# Editing an antibody Fv against ribosomal protein bS20

The target is small ribosomal subunit protein bS20 from the FCB group: MVREPRSPSARTAGRERRFPRFEKRELPVPTLKASKKSLRQARQRRIRNKGAMSTMRGAIKRVRQAGDGESARAALSSAISIIDRTVRKGVLHANTGSRYKSRLSRHVQKLG

The starting Fv, numbered sequentially along each chain: VH: QVQLVQSGAEVKKPGASVKVSCKASGYTSTSDPFHWVRQAPGQGLEWIGKIYPKSGHTHFNQKFEDRATLTVDRSTSTVYMELSSLRSEDTAVYYCAKETPKGFDYWGQGTTVTVSS VL: DIQMTQSPSSLSASVGDRVTITCRTSGNDLDFIAWYQQKPGKAPKLLIYNTDDLADAVPSRFSGSGSGTDYTLTISSLQPEDFATYYCQHEFFDTYTFGGGTKVEIK

Predicted structure:
Amino acid sequence: MVREPRSPSARTAGRERRFPRFEKRELPVPTLKASKKSLRQARQRRIRNKGAMSTMRGAIKRVRQAGDGESARAALSSAISIIDRTVRKGVLHANTGSRYKSRLSRHVQKLG
Amino acid sequence: QVQLVQSGAEVKKPGASVKVSCKASGYTSTSDPFHWVRQAPGQGLEWIGKIYPKSGHTHFNQKFEDRATLTVDRSTSTVYMELSSLRSEDTAVYYCAKETPKGFDYWGQGTTVTVSS
Amino acid sequence: DIQMTQSPSSLSASVGDRVTITCRTSGNDLDFIAWYQQKPGKAPKLLIYNTDDLADAVPSRFSGSGSGTDYTLTISSLQPEDFATYYCQHEFFDTYTFGGGTKVEIK
């Protein structure tokens, strides 16, 4: 599953997939050359997305592991920036980014 | 007050498709996503996918990506899940749920889908 | 591809007992863990979100904790109405995974 599986119609930010559910069907027997090119392109995109996801996971973890409000607020500022960047790259849906920021902000508020 | 009301029980043969509806009432935000979750008899919960109603954007459990389709009719506040190429293993109760920033706060009553040969 | 291992699969306890249910994730740890209660014939009900936040109208005897790969739901004093199956749920980048469930039976 791609974190943004070729889900379709909310594709207004950045490069997006235009054909939602029609284009999810698999070819029964693709040509070998076409299959290898398509597979390589998908792997390269997945590797780049994994890097962005790993960076964002680290930022979120640092917020949740901060032991006091001062440290948590500093980590939160960094996490918000990283989440926003991840959304701009098209790796993360904007609504998901907003949800993550809200959850992290609530966590930080509870620390004082 | 948000309520989710699902369509009635379905009996299908293997290889067929089923389309389940989930009508939201009590005014719901168009920015919050709706989810589909199923539960086979005696089994646990299994997430199928989600849809953002305003944009139609979807995400799926990899297991269902090739067989599930989620759509929305905003004029009737109704979300649909279609599952194709049905097998006996797809026999389950299918739930819709609405996610808020907290989690899956609102759930439909469930729709029993029976796939039998 | 997140795996959730929930334990125990079932337990029996008496009214007033402290009950602990655990959930282990396969190493993708955003700490976006939720817990749901499900009674027979009913849809699940959200109890805990964001690891340790109580959902609306949930009694304070329910609490969540954990970090990294290990998370717990605790019922501090089990009540007769707590007979149910409990599910943890993990979210990672718009992918959701439920644990296998824990059936709590009241002795």

All structures and binding outcomes here are computed, not measured.

## Step 1: light-chain Y96V

The starting design, our baseline, has no reliable pose, so the contacts of Y96 in CDR-L3 are unknown. Is Y96V beneficial, detrimental, or neutral?

Prediction: Detrimental. The pose stays uncertain, leaving no contacts to explain why.

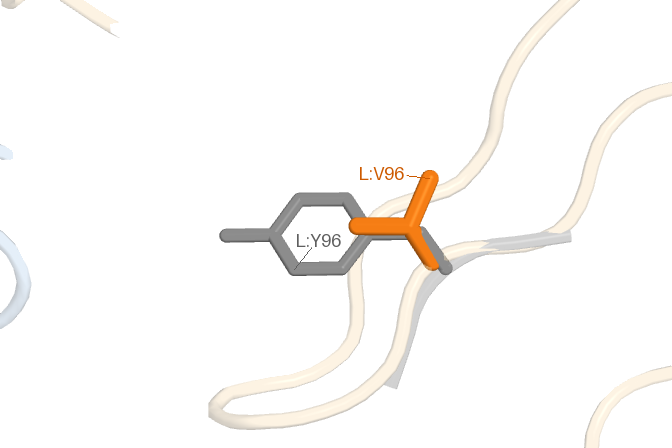
Light-chain Y96V, old side chain gray and new orange, with no target residue (blue in other close-ups) near enough to draw. Each close-up shows one of several predicted models, with close polar atoms joined by dashes; the discussion ignores those that don't recur across predictions.

## Step 2: light-chain Y49K

A framework tyrosine with unknown partners becomes a positively charged lysine. Is binding better after Y49K, or not?

Prediction: Not. It's worse. No dependable pose emerges to suggest a cause.

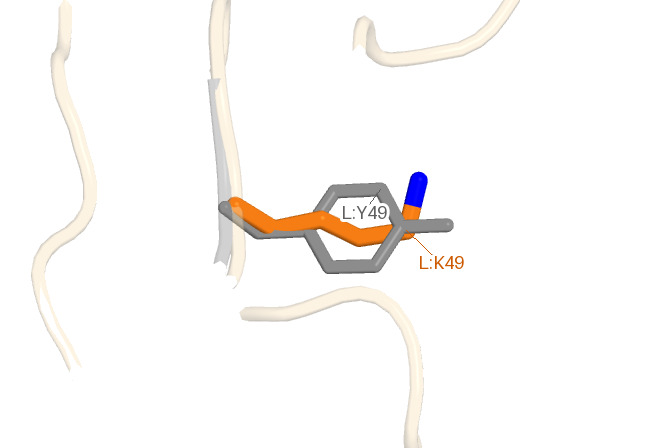
Light-chain Y49K, with no target residue close enough to show.

## Step 3: heavy-chain Y52I

This CDR-H2 ring, also unplaced, gives way to a branched aliphatic side chain. Would Y52I help or hurt the interaction?

Prediction: Hurt. The placement remains too uncertain to interpret.

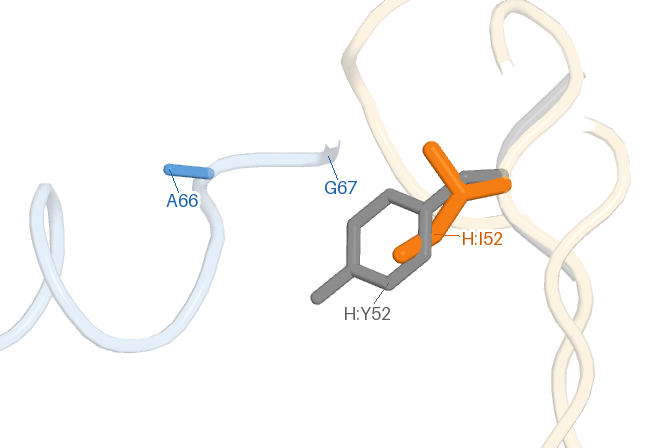
Heavy-chain Y52I with target A66 and G67.

## Step 4: light-chain N50E

The edit adds negative charge to CDR-L2, where N50 has no established contacts. Choose one label: beneficial, detrimental, or neutral?

Prediction: Detrimental. Although the target is rich in basic residues, this acid leaves the pose unresolved.

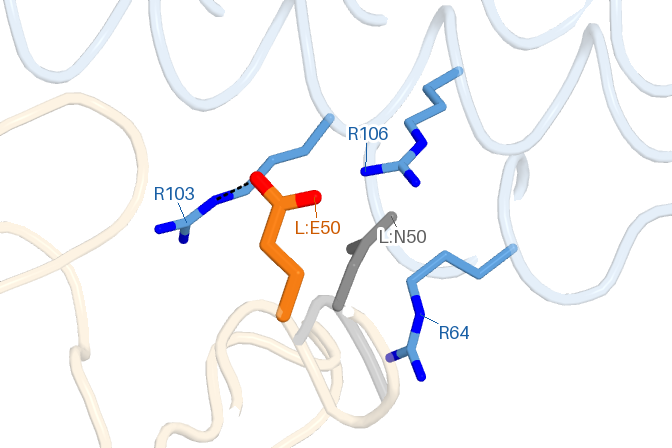
Light-chain N50E with target R64, R103 and R106.

## Step 5: heavy-chain S55P and light-chain D53E/F92M

These edits alter CDR-H2, CDR-L2 and CDR-L3, all without known partners. Is binding better afterward, or not?

Prediction: No, it's worse. There is still no trustworthy pose, and no single edit can be blamed.

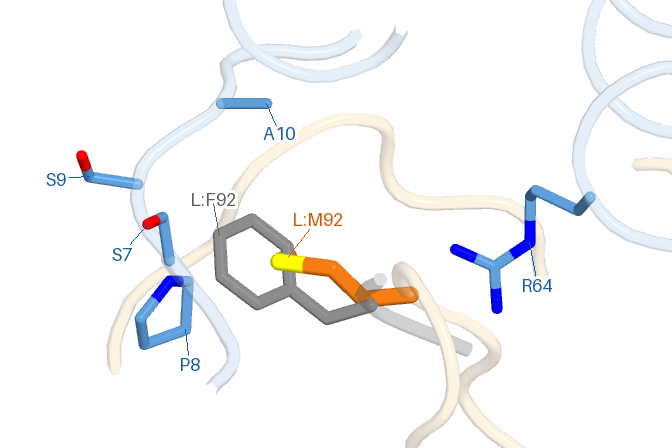
Light-chain F92M with target S7, P8, S9, A10 and R64.

## Step 6: heavy-chain P101D

A rigid CDR-H3 proline, its contacts unknown, becomes aspartate. Would P101D help or hurt?

Prediction: Help, greatly, and P101D enters the baseline. A defined pose appears, with D101 hydrogen-bonding to target S102 and making a backbone hydrogen bond to target R103. A small acid probably suits this basic helix, and removing proline may also let the loop adjust.

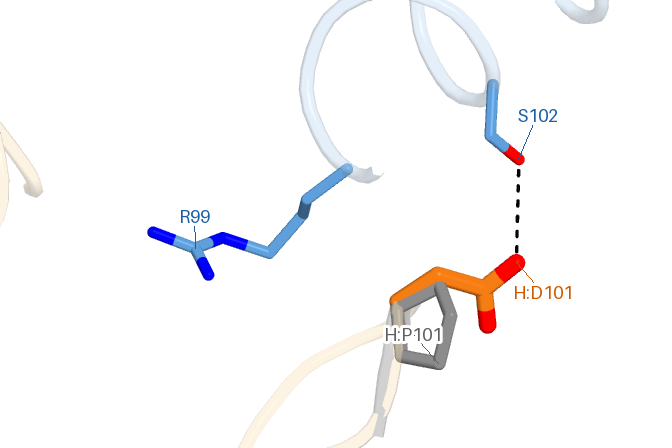
Heavy-chain P101D with target R99 and S102.

## Step 7: light-chain F32E

F32 in CDR-L1 rests against target R64, Y100 and R103. Is F32E beneficial, detrimental, or neutral?

Prediction: Strongly detrimental. The pose becomes uncertain again. Even between arginines, this position seems to need a ring's broad surface more than a negative charge.

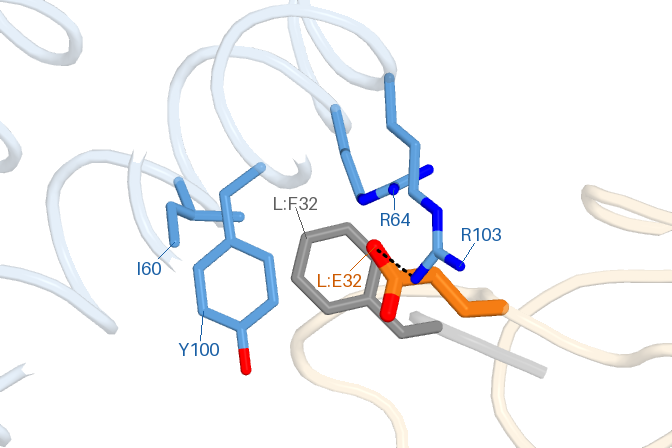
Light-chain F32E with target I60, R64, Y100 and R103.

## Step 8: heavy-chain T100I

T100 in CDR-H3 only grazes target R99. Is binding better after T100I, or not?

Prediction: Not. It's much worse. Isoleucine grazes R99 too, but the pose shifts: light-chain F93 leaves target Y100, and light-chain D94 loses its salt bridge to target R99. The harm may be indirect, through loop shape.

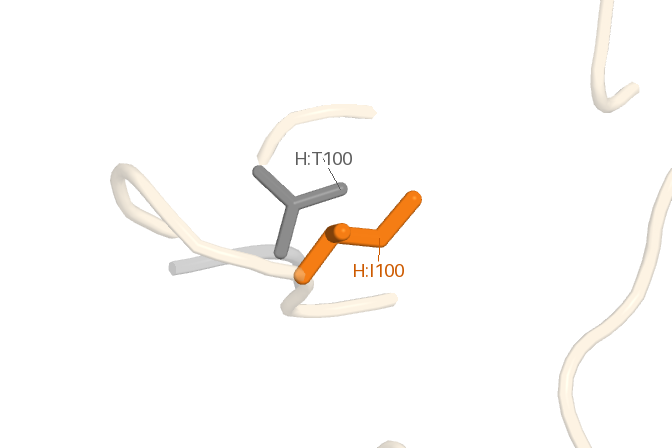
Heavy-chain T100I, with no target residue near enough to draw.

## Step 9: light-chain D31I

D31 in CDR-L1 lies against target R64 and makes a backbone hydrogen bond to it. Would D31I help or hurt?

Prediction: Help, so D31I joins the baseline. I31 keeps that bond and nestles against target R57 and I60, suggesting that this spot favors nonpolar packing. As the pose shifts, light-chain D29 pairs with target K61 and light-chain F92 reaches target M53 and M56, though light-chain L30 and F93 give up some packing.

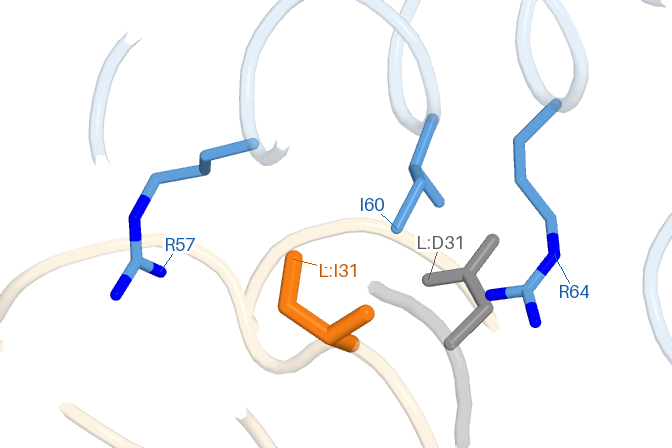
Light-chain D31I with target R57, I60 and R64.

## Step 10: heavy-chain Y52F/S55D and light-chain L30F

In CDR-H2, Y52 contacts target H93 and N95 and hydrogen-bonds to target T96, while S55 brushes H93. L30 in CDR-L1 has no lasting contact. Is the combination beneficial, detrimental, or neutral?

Prediction: Beneficial, and all three edits join the baseline. F52 keeps the packing without the hydrogen bond, D55 touches and hydrogen-bonds to target H93, and F30 stays unengaged. Light-chain F92 gains target I60 as the pose moves. D55 is a plausible contributor, but its effect is not isolated.

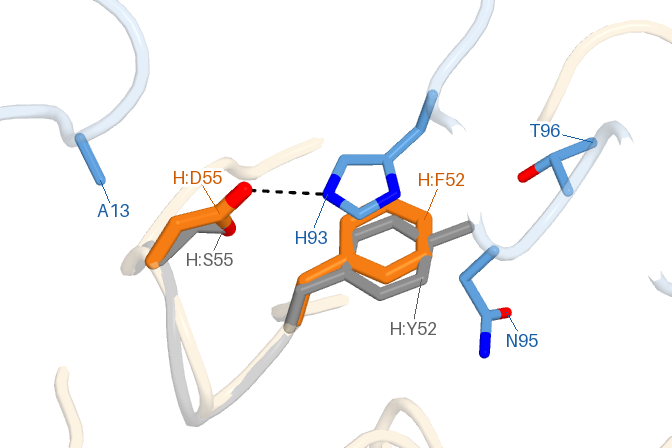
Heavy-chain Y52F/S55D with target H93, N95 and T96.

## Step 11: light-chain D52F/E91P/D94N

D52 in CDR-L2 forms a salt bridge with target K110. In CDR-L3, E91 pairs with target R99 and R103 and bonds to Y100, while D94 engages target T96 and R99. Is binding better after these edits, or not?

Prediction: No, far worse. No reliable pose survives. Lost charge pairing is the likely cause, though proline may also distort the loop.

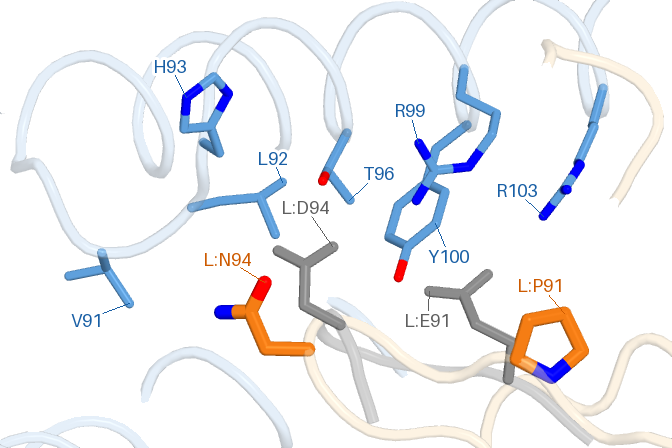
Light-chain E91P/D94N with target T96, R99, Y100 and R103.

## Step 12: heavy-chain S31V and light-chain F92L/Y96R

S31 in CDR-H1 makes a backbone hydrogen bond to target N95. In CDR-L3, F92 covers target M53, M56, R57, I60 and Y100, and Y96 hydrogen-bonds to target R99. Would these edits help or hurt?

Prediction: Hurt, badly. V31 merely rests on target N95, L92 only skims target R57 and Y100, and R96 puts positive charge beside target R99. Repulsion and lost packing probably both contribute.

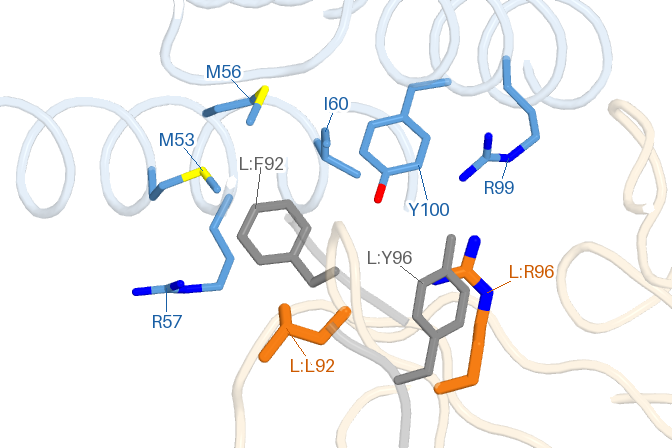
Light-chain F92L/Y96R with target M53, M56, R57, I60, R99 and Y100.

## Step 13: heavy-chain T58V

T58 in CDR-H2 makes no consistent contact with the target. Which label fits T58V: beneficial, detrimental, or neutral?

Prediction: Neutral, so the baseline keeps threonine. The similarly sized valine is also unengaged, which may explain the tolerance, although light-chain F92 slips off target I60.

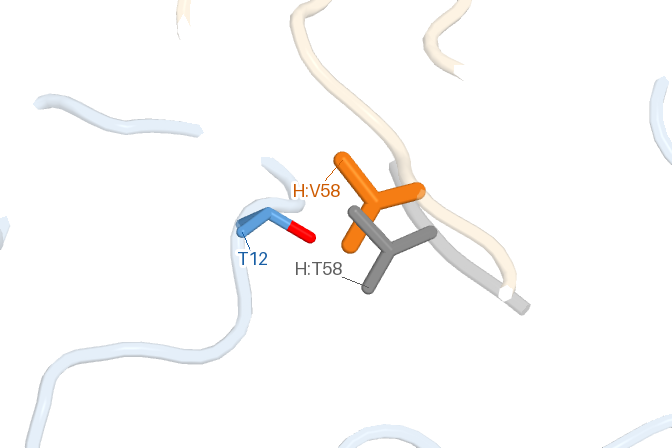
Heavy-chain T58V with target T12.

## Step 14: heavy-chain F52Y and light-chain F92D/F93L

F52 touches target H93 and N95, and F92 covers the patch around target M56. Its CDR-L3 neighbor F93 contacts target A52, M53, M56, V91 and L92, with a backbone hydrogen bond to Y100. Is binding better afterward, or not?

Prediction: Not. It's worse. Y52 regains its bond to target T96, D92 trades its packing for a salt bridge with target R57, and L93 reaches only target M53, M56 and Y100. The polar gains apparently cannot replace the lost hydrophobic coverage.

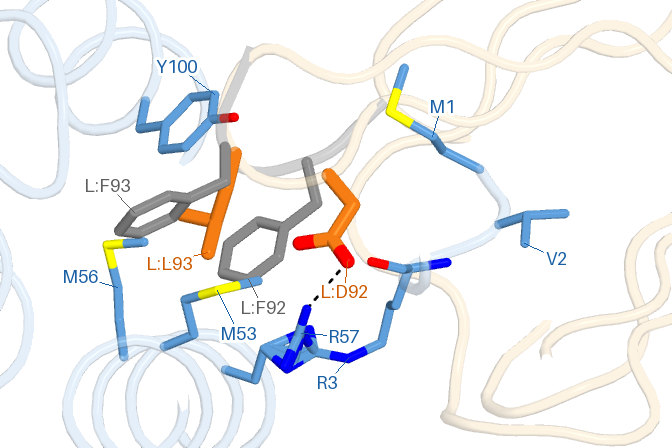
Light-chain F92D/F93L with target M53, M56, R57 and Y100.

## Step 15: light-chain D53H/F92Y/Y96W

D53 in CDR-L2 forms salt bridges with target R106 and K110. F92 sits on the target's methionine patch, and Y96 bonds to target R99. Would these larger side chains help or hurt?

Prediction: Hurt, severely. H53 touches target R106, H107 and K110 without the salt bridges, Y92 engages only target R57, and W96 has no stable partner. These losses seem to outweigh gains elsewhere, including a salt bridge from heavy-chain D101 to target R106.

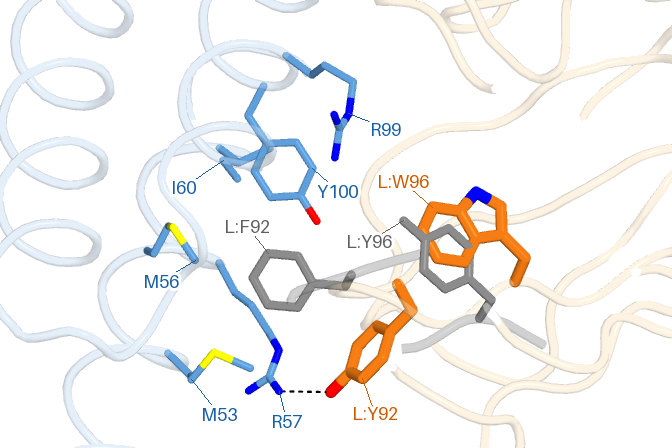
Light-chain F92Y/Y96W with target M53, M56, R57, I60, R99 and Y100.

## Step 16: heavy-chain F52H

F52 in CDR-H2 leans on target H93 and N95. Is F52H beneficial, detrimental, or neutral?

Prediction: Neutral, and the baseline keeps phenylalanine. Histidine preserves both contacts, so another ring may suffice. Yet light-chain E91 and D94 lose their salt bridges to target R99, so the contacts do not fully explain the result.

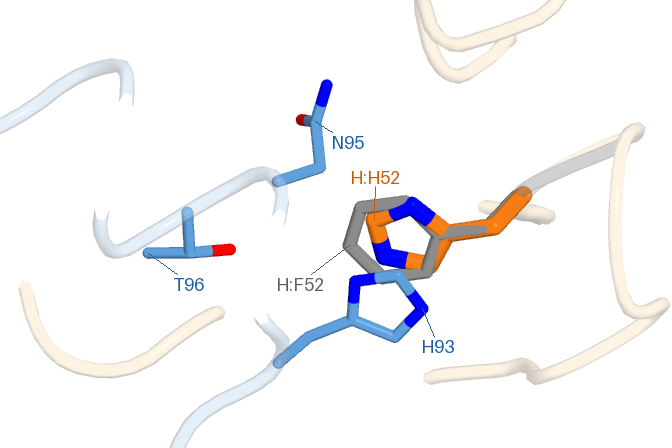
Heavy-chain F52H with target H93, N95 and T96.

## Step 17: heavy-chain D32Y/H57I and light-chain F93L

D32 in CDR-H1 brushes target N95, H57 in CDR-H2 touches target H93, and F93 spans target A52, M53, M56, V91 and L92. Is binding better after these edits, or not?

Prediction: No, it's worse. Y32 reaches target R99 and I57 keeps target H93, but L93's packing shrinks to target M53. Heavy-chain S31 and D101 also lose backbone hydrogen bonds, so several causes are possible.

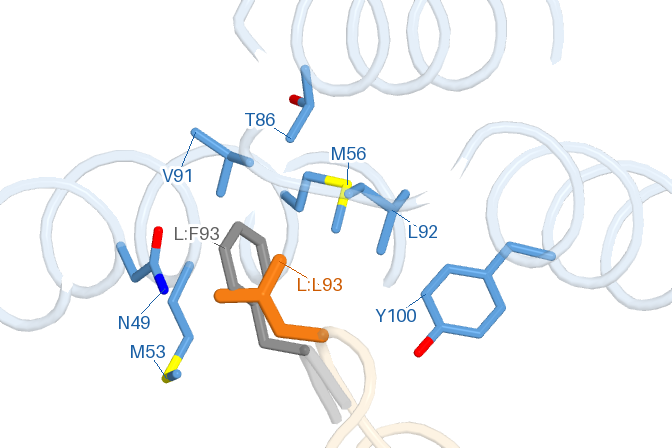
Light-chain F93L with target M53, M56, V91, L92 and Y100.

## Step 18: heavy-chain F52Y and light-chain F93L/D94E

F52 lies against target H93 and N95, and F93 spans the target's methionines and nearby loop. D94 hydrogen-bonds to target T96 and pairs with R99. Would these edits help or hurt?

Prediction: Hurt. Y52 adds hydrogen bonds to target T96 and R99, but L93's packing again narrows to target M53. The longer E94 keeps target T96 and reaches L92 and H93, abandoning R99. Light-chain E91 and Y96 also lose their bonds to that arginine, which may compound the lost packing.

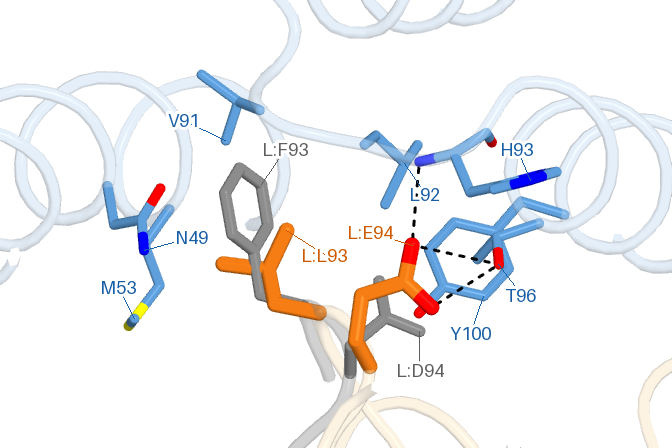
Light-chain F93L/D94E with target M53, L92, H93, T96 and Y100.

## The resulting design and its lessons

The best design, predicted to bind far better than the start, carries heavy-chain Y52F/S55D/P101D and light-chain L30F/D31I: VH: QVQLVQSGAEVKKPGASVKVSCKASGYTSTSDPFHWVRQAPGQGLEWIGKIFPKDGHTHFNQKFEDRATLTVDRSTSTVYMELSSLRSEDTAVYYCAKETDKGFDYWGQGTTVTVSS VL: DIQMTQSPSSLSASVGDRVTITCRTSGNDFIFIAWYQQKPGKAPKLLIYNTDDLADAVPSRFSGSGSGTDYTLTISSLQPEDFATYYCQHEFFDTYTFGGGTKVEIK

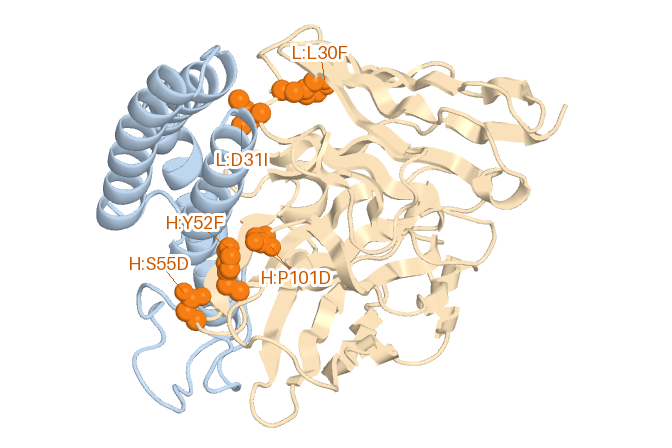
The final complex, target pale blue and binder pale orange, with side chains that differ from the start as orange spheres.

Along the target's basic helix, from R99 to K110, the predictions favor well-placed acids. Heavy-chain D101 has the clearest support. Heavy-chain E99 and light-chain D52, D53, E91 and D94 supply modelled salt bridges, though none is tested alone, and light-chain Y96 adds a hydrogen bond.

Around target M53, M56, I60 and Y100, they favor hydrophobic side chains: isoleucine at light-chain 31 and phenylalanine at 32, 92 and 93, the last two judged only from combined edits. Near target H93, they favor a ring at heavy-chain 52, possibly aided by aspartate at 55.

The predictions argue against shrinking those light-chain phenylalanines or making them polar, stripping the paired acids, placing positive charge beside target R99, or putting isoleucine at heavy-chain 100.